# Minibinder design against ribosomal protein bL21

The starting design is a helical minibinder of 92 residues that lays its first two helices against a surface made mostly of β-strands. Its target is the large ribosomal subunit protein bL21 from the Patescibacteria group. All structures and binding outcomes here come from computational prediction, and none has been measured in an experiment.

Target sequence: MANTQAVIELSGHQHLVSKDDTFSVDQHLDLEVGKTFTTDQVLLVIEDDKATVGTPLVKGASVTLKVEELGKGKKIDISRFKAKSRYRRRKGHRQPQTKLTVTKISLK

Starting design: DEVAEALAEFLERFANNIEEAIRNGRVTPRDIKNFGMIVSLLVRLARKYFKKDPRARRRALRLLRRLIRALRKNKRYRSLVKRVRRAMRKLQ

Co-folded model of the target and the binder:
């Protein structure tokens, strides 16, 4: 039974995470695959339906994340084909993503 | 109750953050999914912590209605609107 969840803020976005969750962020991090880092930007922690709510951050809380994949600048289409493709151009060359796994949620 | 007050303030900040993300145009399909999951969580917590606090519950409902009005302006958020509406019904 997963007992602890957290809402963290990373790269301006909030993520609801549990231990061993994998998720992606729309940001290139200057870290090598396999490296871990810890964030204190924890907005909310839930343990067995008991909430500790940040004002705005939960003091003493942290989440440790492992870098699984670095963002891929997969085929960046800078083409100016059609005016209707503005959305596609923005998407195609601005989606560096970093895949992260939650290794630890700590609430002091 | 300190938890209830903090939760009410969290919910307001969360609604503001979504509205700002919409204005900035930096919302991905994954962000929409994350927003929906967090809304569902916040409503579950609000049902627990606002159980005997109809003022906090009414405040939460007003915030969710405001969020729906912002989301309805763009069809790409239709699924999130549906999820927020469902969450609102559970809070009543």
């Amino acid at each position: 039974m997963a007992n602890t969840q957290a809402v963290i803020e990373l790269s301006g976005h909030q993520h609801l995470v549990s231990k061993d969750d994998t998720f992606s962020v729309d940001q290139h991090l200057d870290l090598e695959v396999g490296k871990t880092f810890t964030t204190d930007q924890v907005l909310l922690v839930i343990e067995d339906d008991k909430a500790t709510v940040g004002t705005p951050l939960v003091k003493g809380a942290s989440v440790t994340l492992k870098v699984e994949e670095l963002g891929k600048g997969k085929k960046i289409d800078i083409s100016r084909f059609k005016a209707k493709s503005r959305y596609r151009r923005r998407k195609g060359h601005r989606q560096p993503q970093t895949k992260l796994t939650v290794t630890k949620i700590s609430l002091k | 109750d300190e938890v209830a007050e903090a939760l009410a303030e969290f919910l307001e900040r969360f609604a503001n953050n979504i509205e700002e993300a919409i204005r900035n145009g930096r919302v991905t399909p994954r962000d929409i999914k994350n927003f929906g999951m967090i809304v569902s969580l916040l409503v579950r917590l609000a049902r627990k912590y606002f159980k005997k606090d109809p003022r906090a519950r009414r405040r939460a409902l007003r915030l969710l209605r405001r969020l729906i009005r912002a989301l309805r302006k763009n069809k790409r958020y239709r699924s999130l609107v549906k999820r927020v509406r469902r969450a609102m019904r559970k809070l009543q």

On binder helix 1, A6 rests on target V53, F10 sits among target V7, L43, L44 and V53, and R13 lies against target P56. On helix 2, binder M37, I38, L41 and L45 cover a largely hydrophobic stretch formed by target Q14, L16, L44, I46 and A51. Further along, binder R44 forms a salt bridge with target D49, while binder K48 and Y49 hydrogen-bond to the target backbone at D49 and A51, respectively. Each step is made on the best design so far and compared with it.

Step 1. The first swap is L42E, at a helix 2 leucine that only grazes target L44. Predicted binding is reduced, and the starting design stays. The glutamate finds no lasting partner. Elsewhere, binder L7 meets target V53 and binder R13 pairs with target E9, but the salt bridge from binder R44 to target D49 is lost. A charge beside a hydrophobic patch is costly to shield from water, which may shift how the helix sits.

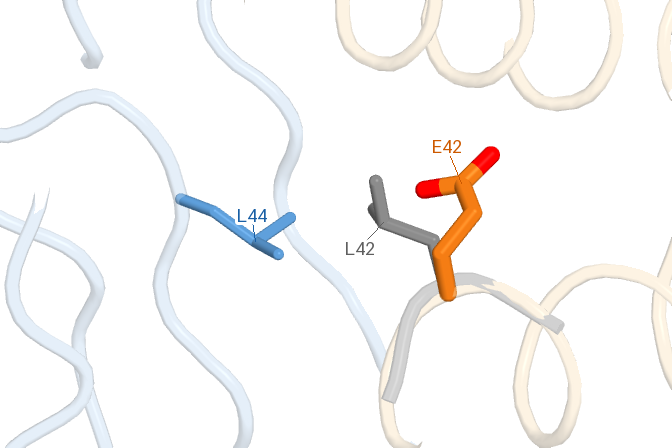
L42E beside target L44, with the old side chain in gray, the new one in orange and target residues in blue. In every panel, a dashed line is a polar contact in that particular model; the text counts only contacts that most of the models share.

Step 2. Y49F removes the hydroxyl from a helix 2 tyrosine that lies against target A51 and hydrogen-bonds to its backbone. The swap is predicted to be harmful and is dropped. Phenylalanine keeps no steady contact with the target, and the binder's R44 again loses target D49, although binder L7 reaches target V53 and binder R30 bonds to the backbone of target T22. The hydroxyl probably holds the ring in place and helps anchor this end of the helix.

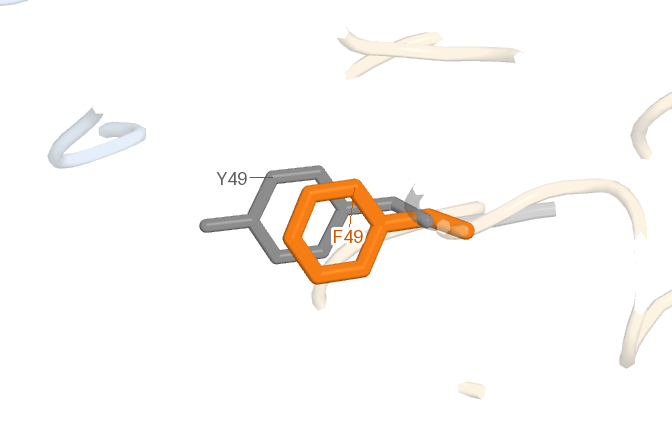
Y49F, with the old binder laid onto the new pose and no target residue near enough to draw.

Step 3. A6L/D31N changes both contacting helices. A6 on helix 1 touches target V53, and D31 on helix 2 brushes target H13. The pair is predicted to boost binding and is carried forward. Leucine covers target T55 as well as V53, asparagine leans on target H13 and hydrogen-bonds to it, and binder R30 gains a salt bridge with target D26. The larger hydrophobic side chain plausibly fills spare room, while the neutral amide can both donate and accept hydrogen bonds. Since the swaps arrive together, neither can be credited alone.

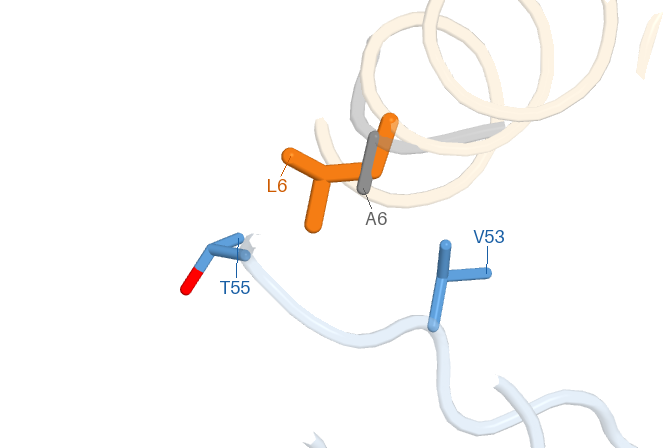
A6L with target V53 and T55.

Step 4. N17M replaces a helix 1 asparagine that makes only glancing contact with target Q14. Predicted binding is improved, and the methionine stays. It settles against target Q14, and binder F14 now does so too. Glutamine has a polar tip but a nonpolar stem, so a long, flexible hydrophobic side chain may cover it better than a short amide can.

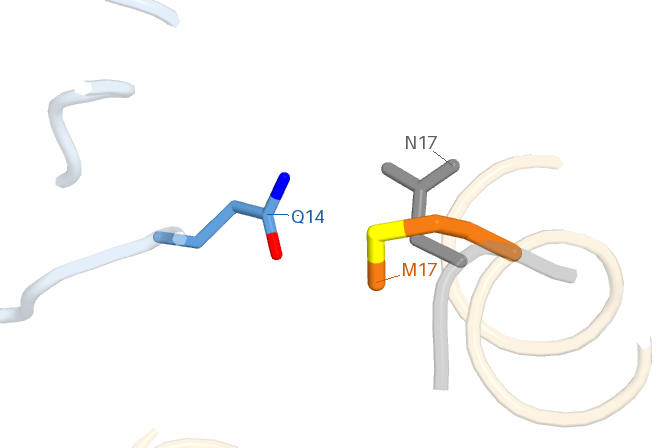
N17M with target Q14.

Step 5. K33R/M37K/L41A alters the middle of helix 2. K33 has no regular target partner, M37 lies on target L16, and L41 lies on target L16 and I46. This design is predicted to bind better and becomes the best design so far. R33 remains out of contact, and K37 and A41 only skim the residues their predecessors covered. However, binder I38 gains target V7, and binder L45 and K48 press against target D49. Less bulk in the middle may let the helix seat more closely on either side, though no single swap is shown to be responsible.

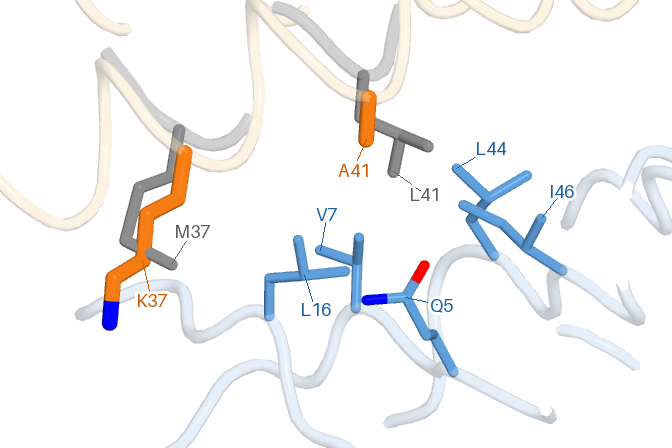
L41A and M37K with target Q5, V7, L16, L44 and I46.

Step 6. R30H/F35Y acts on the early part of helix 2. R30 lies along target S24, hydrogen-bonds to its backbone and forms the salt bridge with target D26, while F35 just reaches target Q14. The combination is predicted to diminish binding and is not kept. H30 still touches target S24 and bonds to target Q97, and Y35 bonds to target H13. Binder T28, N34 and K37 also gain contacts, with target D26, H15 and L16 respectively. Yet the salt bridge and backbone bond from position 30 are gone, and binder F14 leaves target Q14. Histidine is shorter than arginine and mostly uncharged, so it may be a poor substitute here, though the tyrosine could also be at fault.

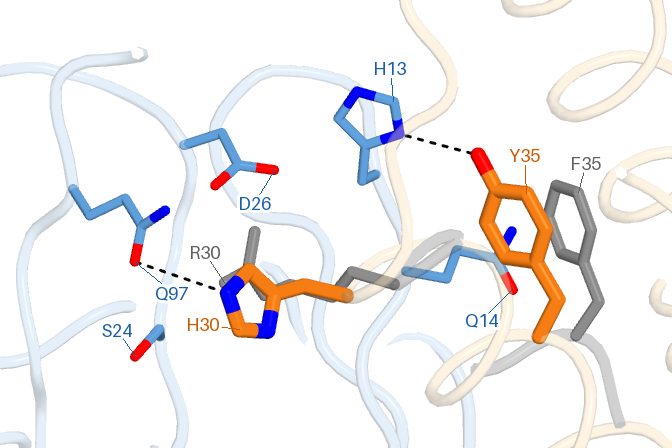
R30H and F35Y with target H13, Q14, S24, D26 and Q97.

Step 7. E5R/R30H/F35Y repeats those two swaps, at the arginine that holds target S24 and D26 and the phenylalanine near target Q14. It adds a charge reversal at helix 1 residue E5, which has no steady target contact. Predicted binding is reduced, so all three are set aside. R5 finds no partner, H30 only brushes target S24 and Q97, and Y35 again bonds to target H13. Binder F10 gains target V7, the backbone of binder R26 bonds to target H13, and binder I38 trades target V7 for L16. Binder F14 once more loses target Q14. The added charge, away from the interface, does not appear to make up for the other two swaps.

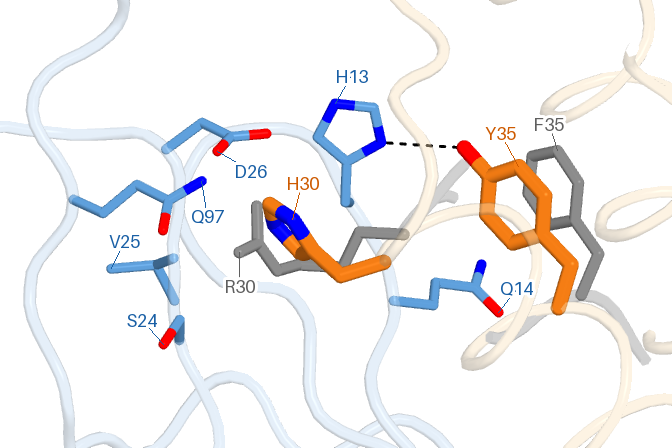
R30H and F35Y with target H13, Q14, S24, V25, D26 and Q97.

Step 8. F14Q puts a polar side chain in place of the helix 1 phenylalanine that rests on target Q14. The design is predicted to bind much worse, and F14 is retained. The binder's new glutamine does hydrogen-bond to the target's Q14, and binder L7 picks up target V53. An exposed hydrogen bond competes with water and is probably worth less than the surface buried by the ring, which may also brace the binder's own helices.

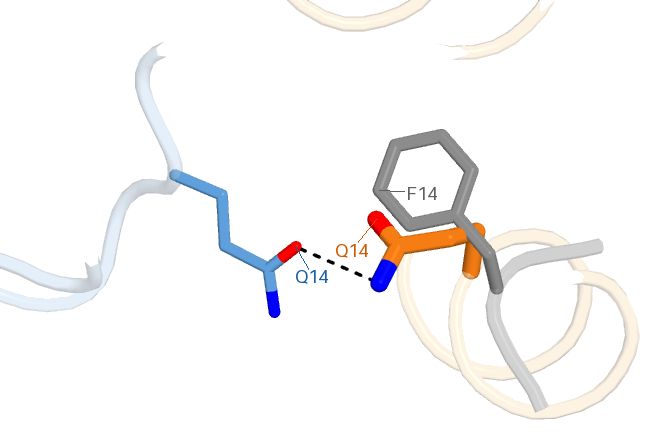
Binder swap F14Q with target Q14.

Step 9. S40R lengthens a helix 2 residue that makes no steady contact with the target. Predicted binding is essentially unchanged, and the serine stays. The arginine finds no partner either, so its added charge seems to have nothing to act on.

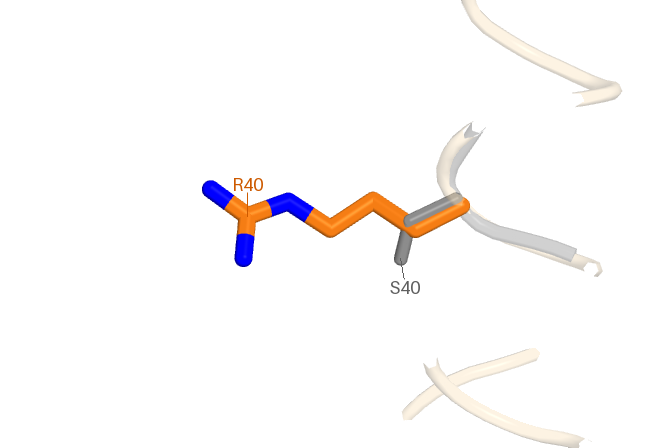
S40R, with no target residue near enough to draw.

Step 10. F10V/R44E/K48E shrinks one binder side chain and reverses two charges. F10 on helix 1 sits on target L43, L44 and V53. On helix 2, R44 bonds to target Q5 and pairs with target D49, while K48 lies against that aspartate and bonds to its backbone. Predicted binding is sharply reduced, and the swaps are discarded. The binder can no longer be placed reliably on the target, so no new contacts can be read. Valine would likely leave the hydrophobic patch underfilled, and the glutamates would be expected to repel target D49, but these effects cannot be separated.

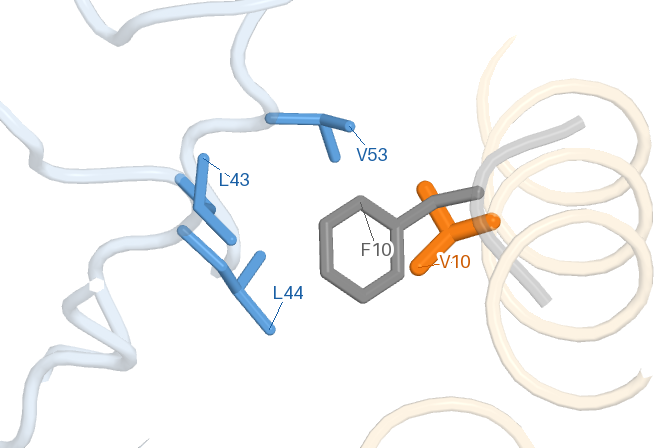
F10V with target L43, L44 and V53, the variant laid onto the earlier design's pose.

Step 11. In L6M/K37M/R44V, the binder gives up the leucine on target V53 and T55, the lysine that skims target L16, and the arginine that holds target Q5 and D49. The set is predicted to be very harmful and is not adopted. M6 keeps target V53 but not T55, M37 only skims target L16, and V44 has no lasting contact. Binder Y49 adds a bond to the backbone of target D49. Losing the arginine is a plausible cause, since valine can neither reach its partners nor bond with them, but the other swaps may contribute.

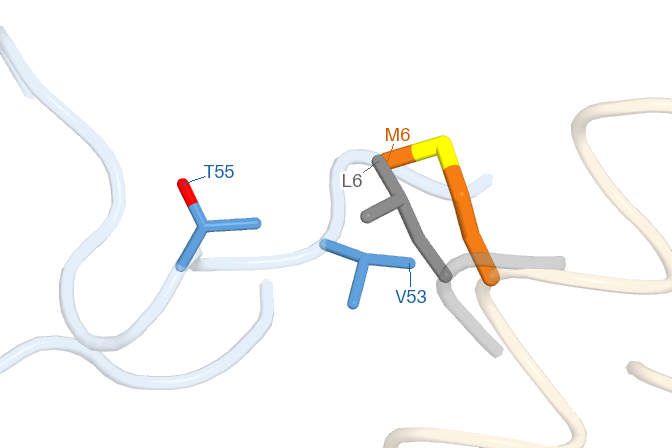
L6M with target V53 and T55.

Step 12. R30H/N34A changes two polar residues on helix 2. R30 engages target S24 and D26, and N34 hydrogen-bonds to target H15 and to the backbone of target Q14. The result is predicted to bind worse, leaving the best design so far in place. H30 makes only slight contact with target S24, as does A34 with target Q14, and binder F14 and M17 both come away from that glutamine. The lost polar bonds may be what keeps helix 1 positioned over it. Every design with R30H has fallen behind, though always with another swap present.

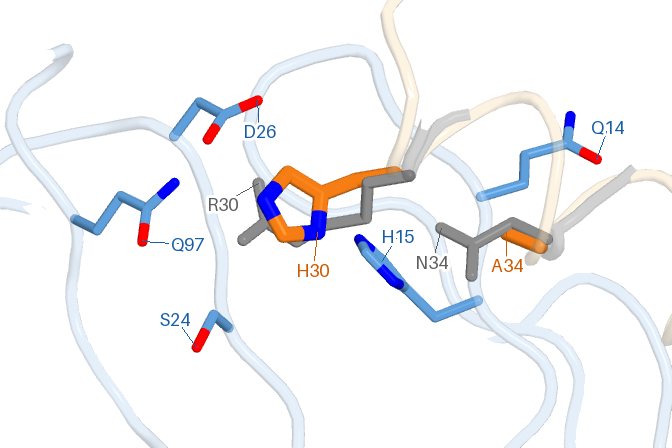
R30H and N34A with target Q14, H15, S24, D26 and Q97.

Step 13. N34K changes only the asparagine that bonds to target H15 and the target Q14 backbone. It is predicted to diminish binding greatly, so N34 stays. Lysine lies against target H15 and still bonds to it, but the backbone bond is gone. Binder F14 also loses target Q14, binder R30 no longer rests on target S24, and binder N31 loses its bond to target H13. The compact amide seems to fit this spot closely: neither alanine nor lysine makes its backbone bond, and the longer lysine may also push its neighbours out of place.

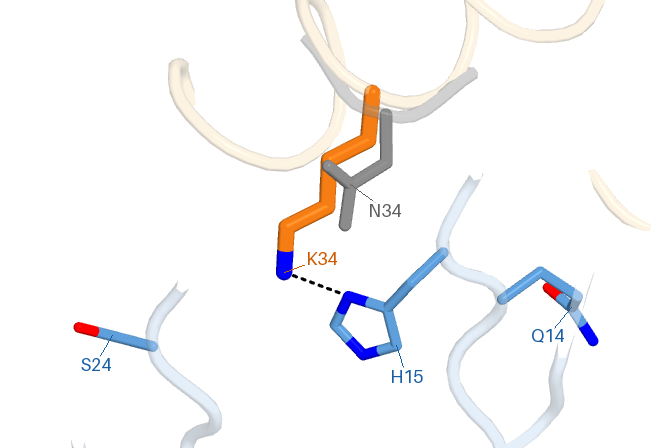
N34K with target Q14, H15 and S24.

Step 14. L61I/M88I makes conservative swaps in helices 3 and 4, at residues with no steady target contact. The pair is predicted to be harmless but offers no gain, and it is not carried forward. Both isoleucines stay clear of the target, and the fold presumably tolerates them.

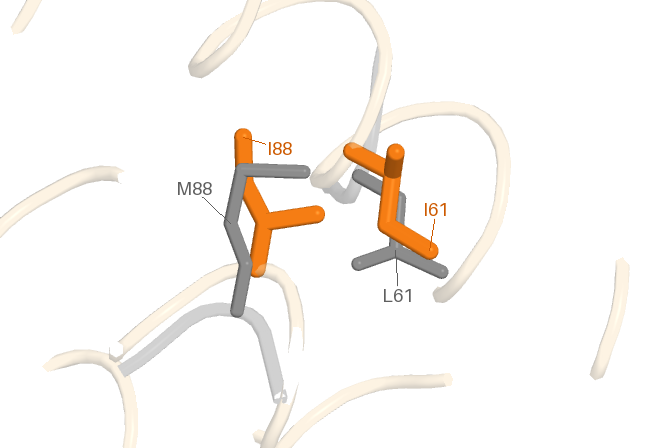
L61I and M88I, with no target residue near enough to draw.

Step 15. L7F enlarges a helix 1 leucine at the fringe of target V53. Predicted binding is about the same, and the leucine is kept. The ring does make fuller contact with target V53, but binder L6 and F10 already cover that residue, so there may be little left to bury.

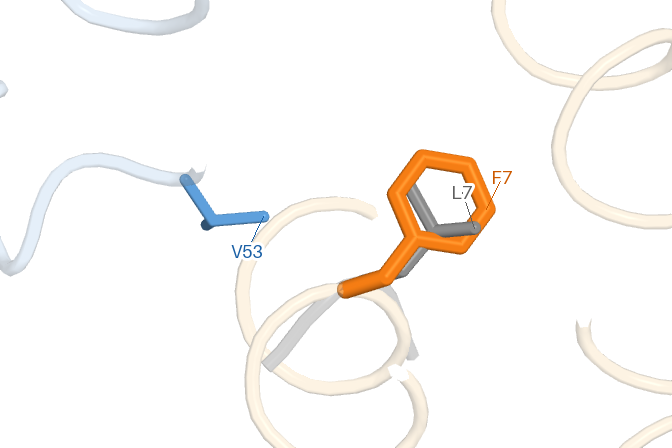
L7F with target V53.

Step 16. D1S removes a negative charge from the binder's first residue, in a loop with no lasting target contact. Predicted binding is effectively unchanged, and the swap is left out. Serine makes no contact either, as expected for a free end away from the interface.

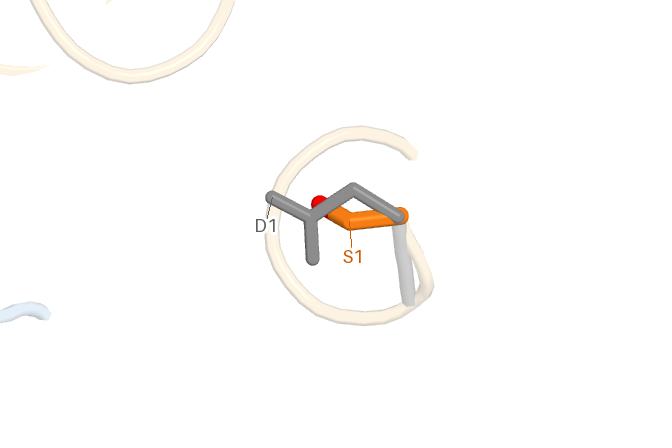
D1S, with no target residue near enough to draw.

The best design overall is the one from step 5, carrying A6L/N17M/D31N/K33R/M37K/L41A. It is predicted to bind far better than the starting design, and its interface is modelled with confidence.

Final design: DEVAELLAEFLERFANMIEEAIRNGRVTPRNIRNFGKIVSALVRLARKYFKKDPRARRRALRLLRRLIRALRKNKRYRSLVKRVRRAMRKLQ

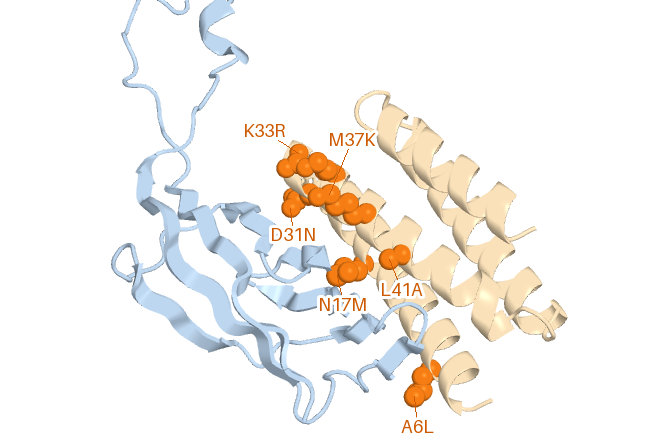
The whole final complex, with the target in pale blue, the binder in pale orange and the side chains that differ from the start as orange spheres.

On binder helix 1, the predictions favor substantial hydrophobic side chains: L6 over target V53 and T55, F10 over target L43, L44 and V53, and F14 and M17 against target Q14. Single swaps support the last two most directly.

On helix 2, they favor polar groups of the right length at both ends. At one end, binder R30 reaches target S24 and D26, N31 bonds to target H13, and N34 bonds to target H15 and the Q14 backbone. At the other, binder R44 and K48 supply positive charge around target D49, and Y49 uses its hydroxyl on the target A51 backbone. Between them, binder I38 covers target V7, Q14 and H15, and L45 covers target I46, D49 and A51. A small residue at binder position 41 suits this arrangement, at least alongside R33 and K37.

The predictions argue against a negative charge at binder position 42, a polar glutamine at 14, a lysine at 34 and loss of the hydroxyl at 49. Designs that give up binder R30 or R44 are also predicted to bind worse, although those swaps always come with others. More bulk at position 7 and swaps away from the interface bring no predicted gain.